# Substitutions in a minibinder against an HTH hxlR-type protein

The surface this binder covers is built from β-strands, a proline-containing loop and neighbouring helices, and it mixes nonpolar side chains with charged ones. It belongs to an HTH hxlR-type domain-containing protein from Bacillota.

Target sequence, possibly one domain of the protein: MIEYKNKKYVCLLDLGFETIRGKWKSIIICHLYKGPKRFLELQRVTSGVSQKVLTEKLKELEEEEIVERIVYAEVPPRVEYKLSEKGRELGKAMKLIEEWSVKYYGNK

Starting minibinder, 66 residues: SPYYKTADDYEMAFANAGRLYEGGGDIKEIIKALEFYLQLEASEEFKPLLERLKVIAQQFLDMLRQ

A model of the two together, with the target as the first chain:
């Protein structure tokens, strides 16, 4: 039994999957693996997500130190998101899952 | 509490105005958000961050009012 932030997990694999639980977090990580992106760019590749939900997911990923927010102090403000080093390691795992999915589901 | 709890909360509130502008949001709503932001207060720990972001928020507000 693993405790992390006042929650209990069966094992570290369980904790790992919780950090990306849901539809949007793994998709966000995969796109940020390609490089930093502005909020609007992320919204375009996460088709169907509301601005509110995307903001919430990015905040959760930031709280877990998977994603870093870069606020450029200019007018108008420019905001970009990138993977942290921890997030890039997790991104490698997501790319392997994507490759697996392409192999078994990519032709039907 | 009238104060946000983390530096991130102040940055998120500021970043939201920029995000709304980039997304083609209602200019009047963006102005209201910036006016609210300019009235925020912070504990001594976060006051330097908030003051820096308020300078930029004011400049952005001035741009939108033109």
């Amino acid at each position: 039994m693993i405790e992390y932030k006042n929650k209990k997990y069966v094992c570290l694999l369980d904790l790992g999957f919780e950090t990306i639980r849901g539809k949007w977090k793994s998709i966000i990580i995969c796109h940020l693996y390609k490089g930093p992106k502005r909020f609007l760019e992320l919204q375009r590749v996460t088709s169907g997500v509301s601005q509110k939900v995307l903001t919430e997911k990015l905040k959760e990923l930031e709280e877990e130190e998977i994603v870093e927010r870069i606020v450029y102090a200019e007018v108008p403000p420019r905001v970009e998101y990138k993977l942290s080093e921890k997030g890039r390691e997790l991104g490698k795992a997501m790319k392997l899952i994507e490759e697996w999915s392409v192999k078994y589901y990519g032709n039907k | 509490s009238p104060y946000y709890k983390t530096a991130d909360d102040y940055e998120m509130a500021f970043a939201n105005a920029g995000r709304l502008y980039e997304g083609g949001g209602d200019i009047k709503e963006i102005i209201k958000a910036l006016e609210f932001y300019l009235q925020l207060e912070a504990s001594e720990e976060f006051k330097p961050l908030l003051e820096r972001l308020k300078v930029i928020a004011q400049q952005f507000l001035d741009m939108l009012r033109q």

All structures and binding effects here are model predictions, and experiments might show something different.

In the starting design, the binder's first helix supplies most of the interface. Its D8 and E11 form salt bridges with target R69, and its E22 with target R38. Between them, binder F14, A15 and R19 rest against target V71, V79 and F39, respectively. From the third helix, I56, F60 and M63 cover the target loop from A73 to P77. Each design is made from, and compared with, the best so far, called the current lead.

## L20W

With L20W, computed binding stays about the same. Binder L20 only grazes target Q51, and the larger tryptophan finds no lasting partner. Elsewhere, binder E11 gains contact with target V71 and binder R19 hydrogen-bonds to target Y81, without a net benefit. The starting design remains the current lead.

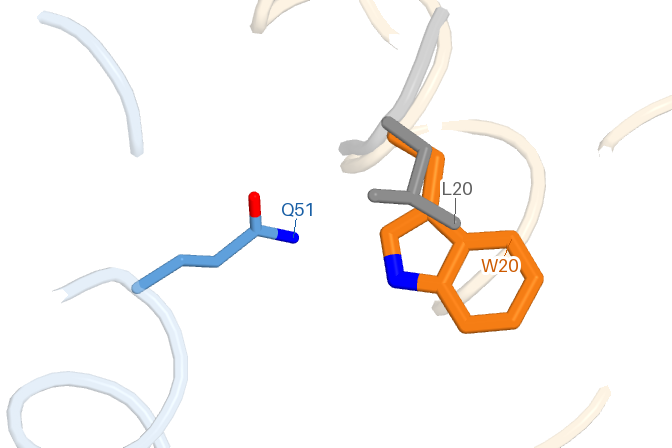
L20W beside target Q51, with the old side chain in gray, the new one in orange and the target in blue. In every panel, a dashed line is a polar contact in that particular model; the discussion ignores those that don't recur across predictions.

## E11Q+I30A

The E11Q+I30A design ranks worse and is dropped. Glutamine lacks the charge that binder E11 brings to target R69, while I30, in the second helix, has no stable target contact and may support the binder's own fold. The variant cannot be placed reliably on the target, and either substitution could be responsible.

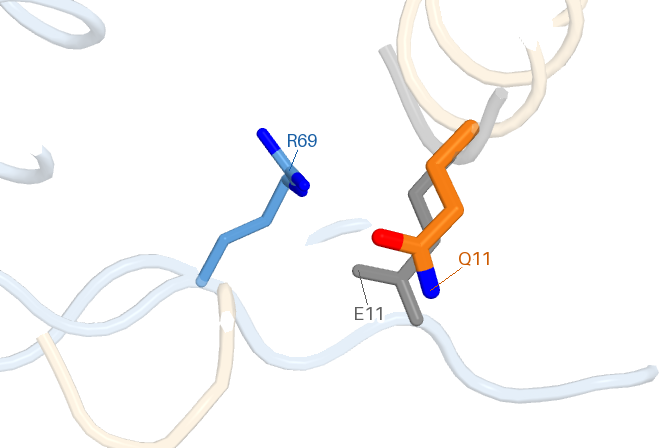
E11Q near target R69, with the variant laid onto the earlier design's pose.

## A15K+Q59N

A15K+Q59N is predicted to diminish binding. Binder A15 sits against target V79, and Q59 in the third helix just brushes target V75. A long, charged lysine may fit poorly where a methyl group meets valine, but the new binding mode is too uncertain to confirm this. Neither substitution is kept.

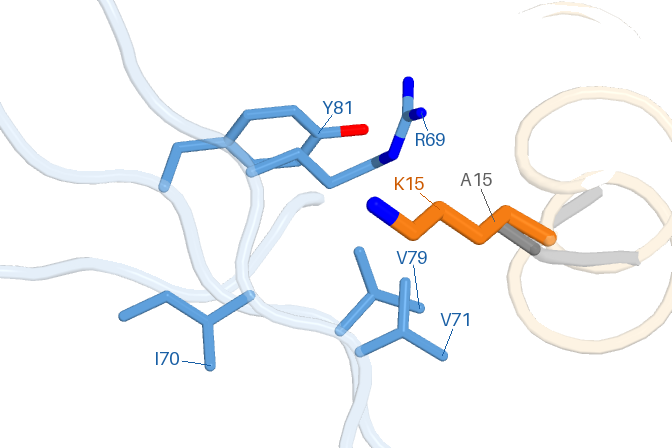
A15K superimposed on the earlier pose, among target R69, V71, V79 and Y81.

## D9Y+Q59Y

The calculation disfavors D9Y+Q59Y, so the current lead stands. Tyrosine cannot reproduce the salt bridge from binder D9 to target K59, and binder position 59 now carries a bulky ring where glutamine only skimmed target V75. Either could be costly, and no dependable model of the complex separates them.

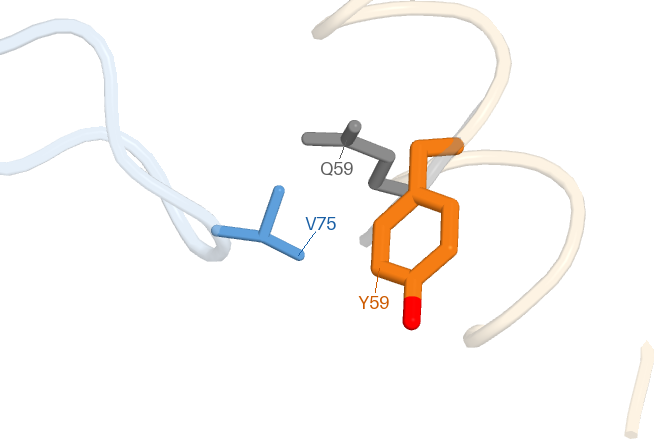
Binder Q59Y next to target V75.

## G18R

G18R underperforms in silico and is set aside. Binder G18, in the first helix, makes marginal contact with target P77, and the arginine variant has no well-defined placement. One inference is that a long cationic side chain is unwelcome beside the nonpolar P77 and V79 and the positive R78 of the target.

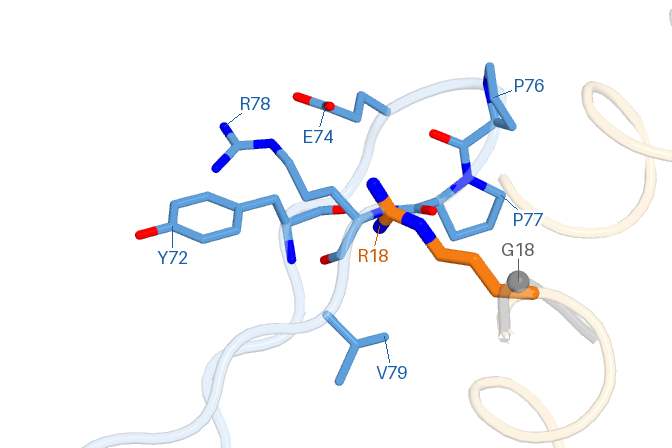
G18R laid onto the earlier pose, near target P76, P77, R78 and V79.

## R19I

Computed binding goes up with R19I. Binder R19 leans on target F39, and isoleucine keeps that contact while also reaching target V79. A branched hydrocarbon plausibly suits these nonpolar partners better than arginine, whose charge prefers water. This design becomes the current lead.

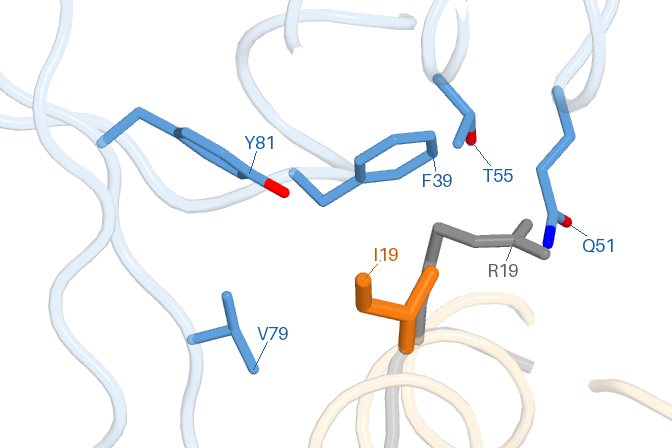
R19I with target F39, Q51, T55, V79 and Y81.

## A15M+E22D

A15M+E22D ranks far worse. In the current lead, binder A15 touches target V71, while E22 lies along target R38 and L40 and pairs with the arginine's charge. Aspartate keeps the charge but shortens the reach, and methionine needs much more room than alanine. Both explanations are tentative, since the complex is not predicted with confidence.

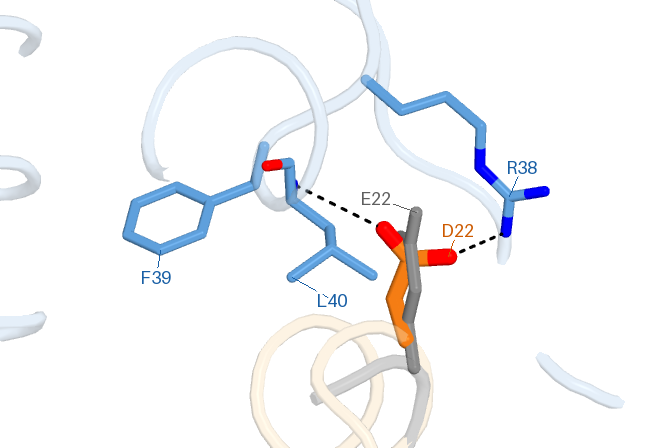
E22D beside target R38, F39 and L40.

## F14T+E22L

Computed binding goes down sharply with F14T+E22L. Binder F14 spreads over target V71, A73 and P77, an area threonine is probably too small to cover. Leucine at 22 gives up the salt bridge to target R38. No trustworthy arrangement emerges, and the loss cannot be assigned to one substitution.

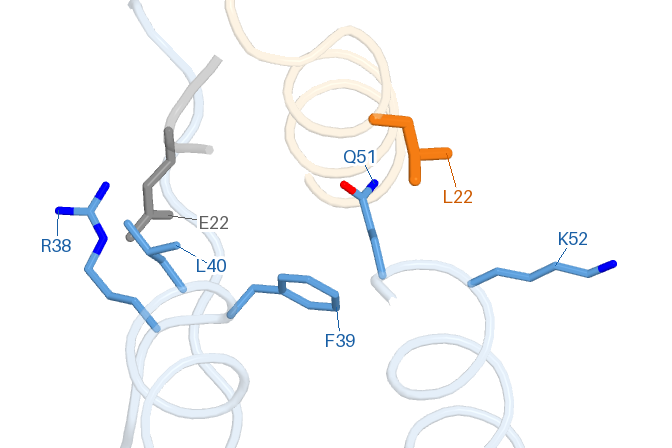
E22L overlaid on the earlier pose, near target R38, F39 and L40.

## M12Y+A15H

M12Y+A15H is strongly disfavored by the calculation. Binder M12 rests on target R69, and A15 on target V71. Rigid rings at these positions, about one helical turn apart, may crowd the target's strands, although the variant's contacts remain unresolved.

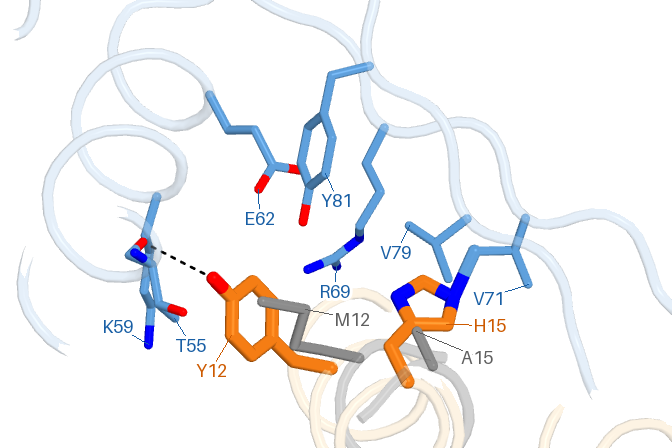
M12Y+A15H among target residues including K59, R69, V71 and Y81.

## G18E

G18E is predicted to diminish binding greatly. Glycine's light touch on target P77 gives way to a complex with no reliable geometry. Both charges have now fared badly at binder position 18, which suggests that the difficulty lies in placing a long, charged side chain there, whatever its sign.

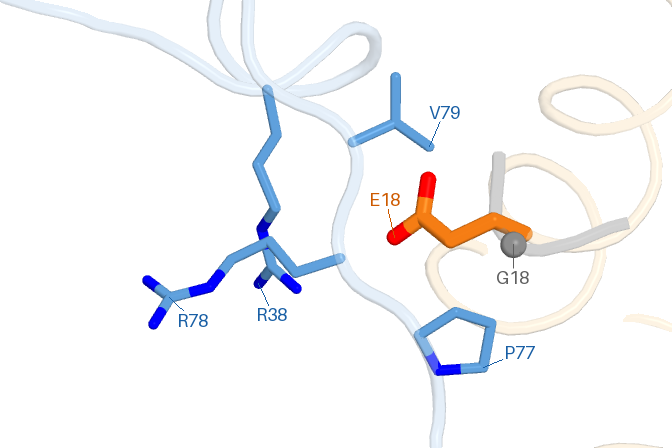
G18E with target R38, P77, R78 and V79.

## E11Q

On its own, E11Q ranks about level with the current lead and is not adopted. The salt bridge to target R69 disappears, and glutamine only brushes R69 and V71, so this charge pair appears dispensable. That points toward I30A as the cause of the earlier E11Q+I30A loss, with the caveat that that design lacked R19I.

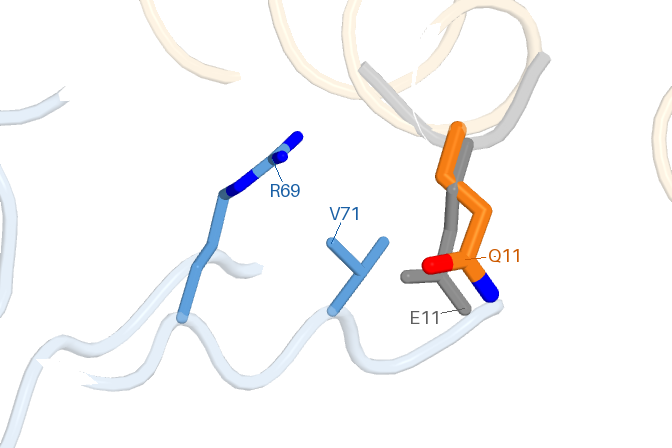
E11Q beside target R69 and V71.

## G18I+F36A

G18I+F36A is predicted to boost binding. Where glycine hardly reached target P77, binder I18 nestles against P77, R78 and V79. Binder E22 gains a hydrogen bond to the backbone of target V79, and M63 reaches target P76. In exchange, binder F14 loses target A73 and P77, and A15 loses its close fit to V71.

Binder position 36 has no persistent target contact before or after. The new nonpolar packing at 18 is therefore the likelier cause, though it is not tested alone. Both substitutions join R19I in the current lead.

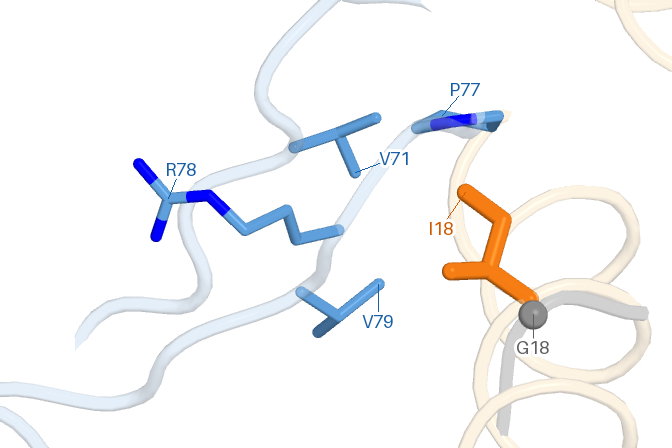
G18I with target V71, P77, R78 and V79.

## I18L+E22Y

The I18L+E22Y design underperforms in silico by a wide margin. Leucine branches differently from isoleucine and may not match the target surface from P77 to V79. Tyrosine removes the carboxylate with which binder E22 engages target R38 and the V79 backbone. With the variant's position in doubt, neither effect can be confirmed, and the current lead is unchanged.

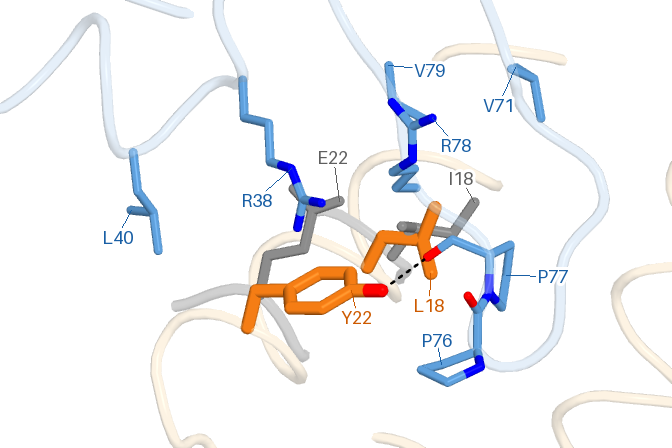
I18L+E22Y near target R38, L40, P77, R78 and V79.

## E11S+A15S

With E11S+A15S, computed binding goes down. Binder S11 hydrogen-bonds to target R69 in place of the salt bridge and the V71 contact. S15 settles against target V79, which alanine only skimmed, and binder F14 regains target P77. However, binder D8 loses its salt bridge to R69, and E22 its bond to the V79 backbone. These losses may outweigh the gains, and the pair is discarded.

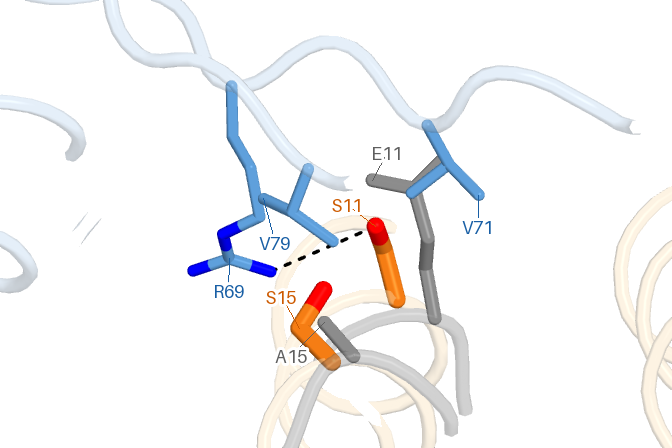
E11S+A15S facing target R69, V71 and V79.

## F14L+A15V

F14L+A15V outperforms the current lead in silico. Binder A15 only grazes target R69, V71 and V79, whereas valine sits firmly against R69 and V79. Binder E11 also lies more closely along R69. L14 has no lasting target contact, giving up phenylalanine's hold on V71. Valine probably fills a small gap, but the gain belongs to the pair, and both substitutions are carried forward.

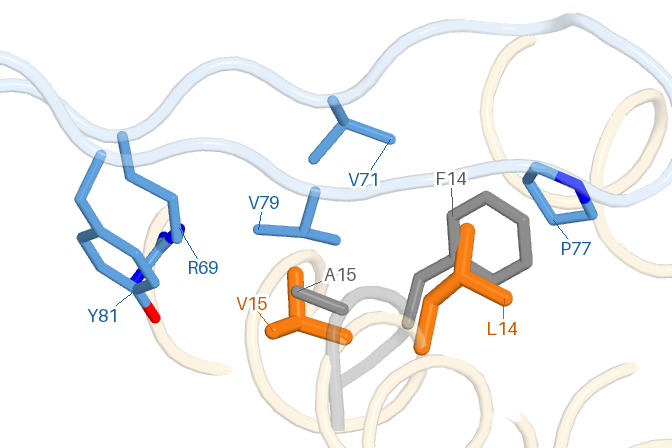
F14L+A15V with target R69, V71, P77, V79 and Y81.

## I18M+M63L

The calculation heavily disfavors I18M+M63L. Binder M18 touches target V71 and P77 but loses R78 and V79, while L63 keeps the same target partners as M63, V75 and P76. A new contact between binder E22 and target L40 does not compensate. Position 18 is the likelier source of the loss, perhaps because flexible methionine fills the site less snugly than isoleucine.

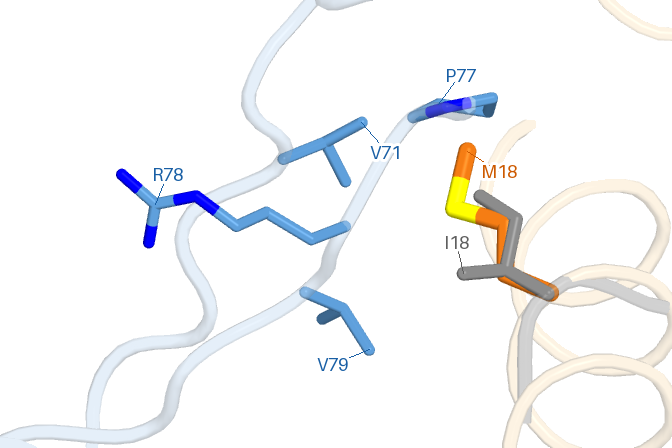
I18M beside target V71, P77, R78 and V79.

## F14L+A15V+G18I+R19I+F36A

The best design overall carries F14L+A15V+G18I+R19I+F36A. It ranks far better than the starting design, and its interface is predicted with moderate confidence.

Final sequence: SPYYKTADDYEMALVNAIILYEGGGDIKEIIKALEAYLQLEASEEFKPLLERLKVIAQQFLDMLRQ

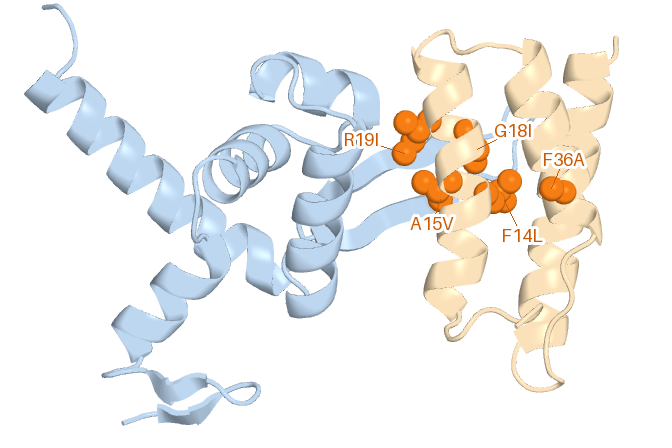
The whole final complex, with the target in pale blue, the binder in pale orange and the side chains that differ from the start as orange spheres.

## What this target wants from a binder

The predictions favor compact, β-branched, nonpolar side chains along the binder's first helix: valine at 15 against target R69 and V79, isoleucine at 18 against target P77, R78 and V79, and isoleucine at 19 against target F39. Only the benefit at 19 is shown by a single substitution. Binder Y21, I56, F60 and M63 add aromatic and aliphatic cover for the target loop, although their preferences are largely unexplored.

Acidic residues flank this nonpolar centre. Binder D8 and E11 pair with target R69, which M12 also touches, but the charge at 11 can be removed with little computed effect. Glutamate appears preferred at 22, where it hydrogen-bonds to the target's V79 backbone. Every design that replaces it ranks far worse, though always with a second substitution present.

The calculations argue against charged residues at 18. Less certainly, because the substitutions come in pairs, they also disfavor leucine or methionine at 18 and long, bulky or polar side chains at 15.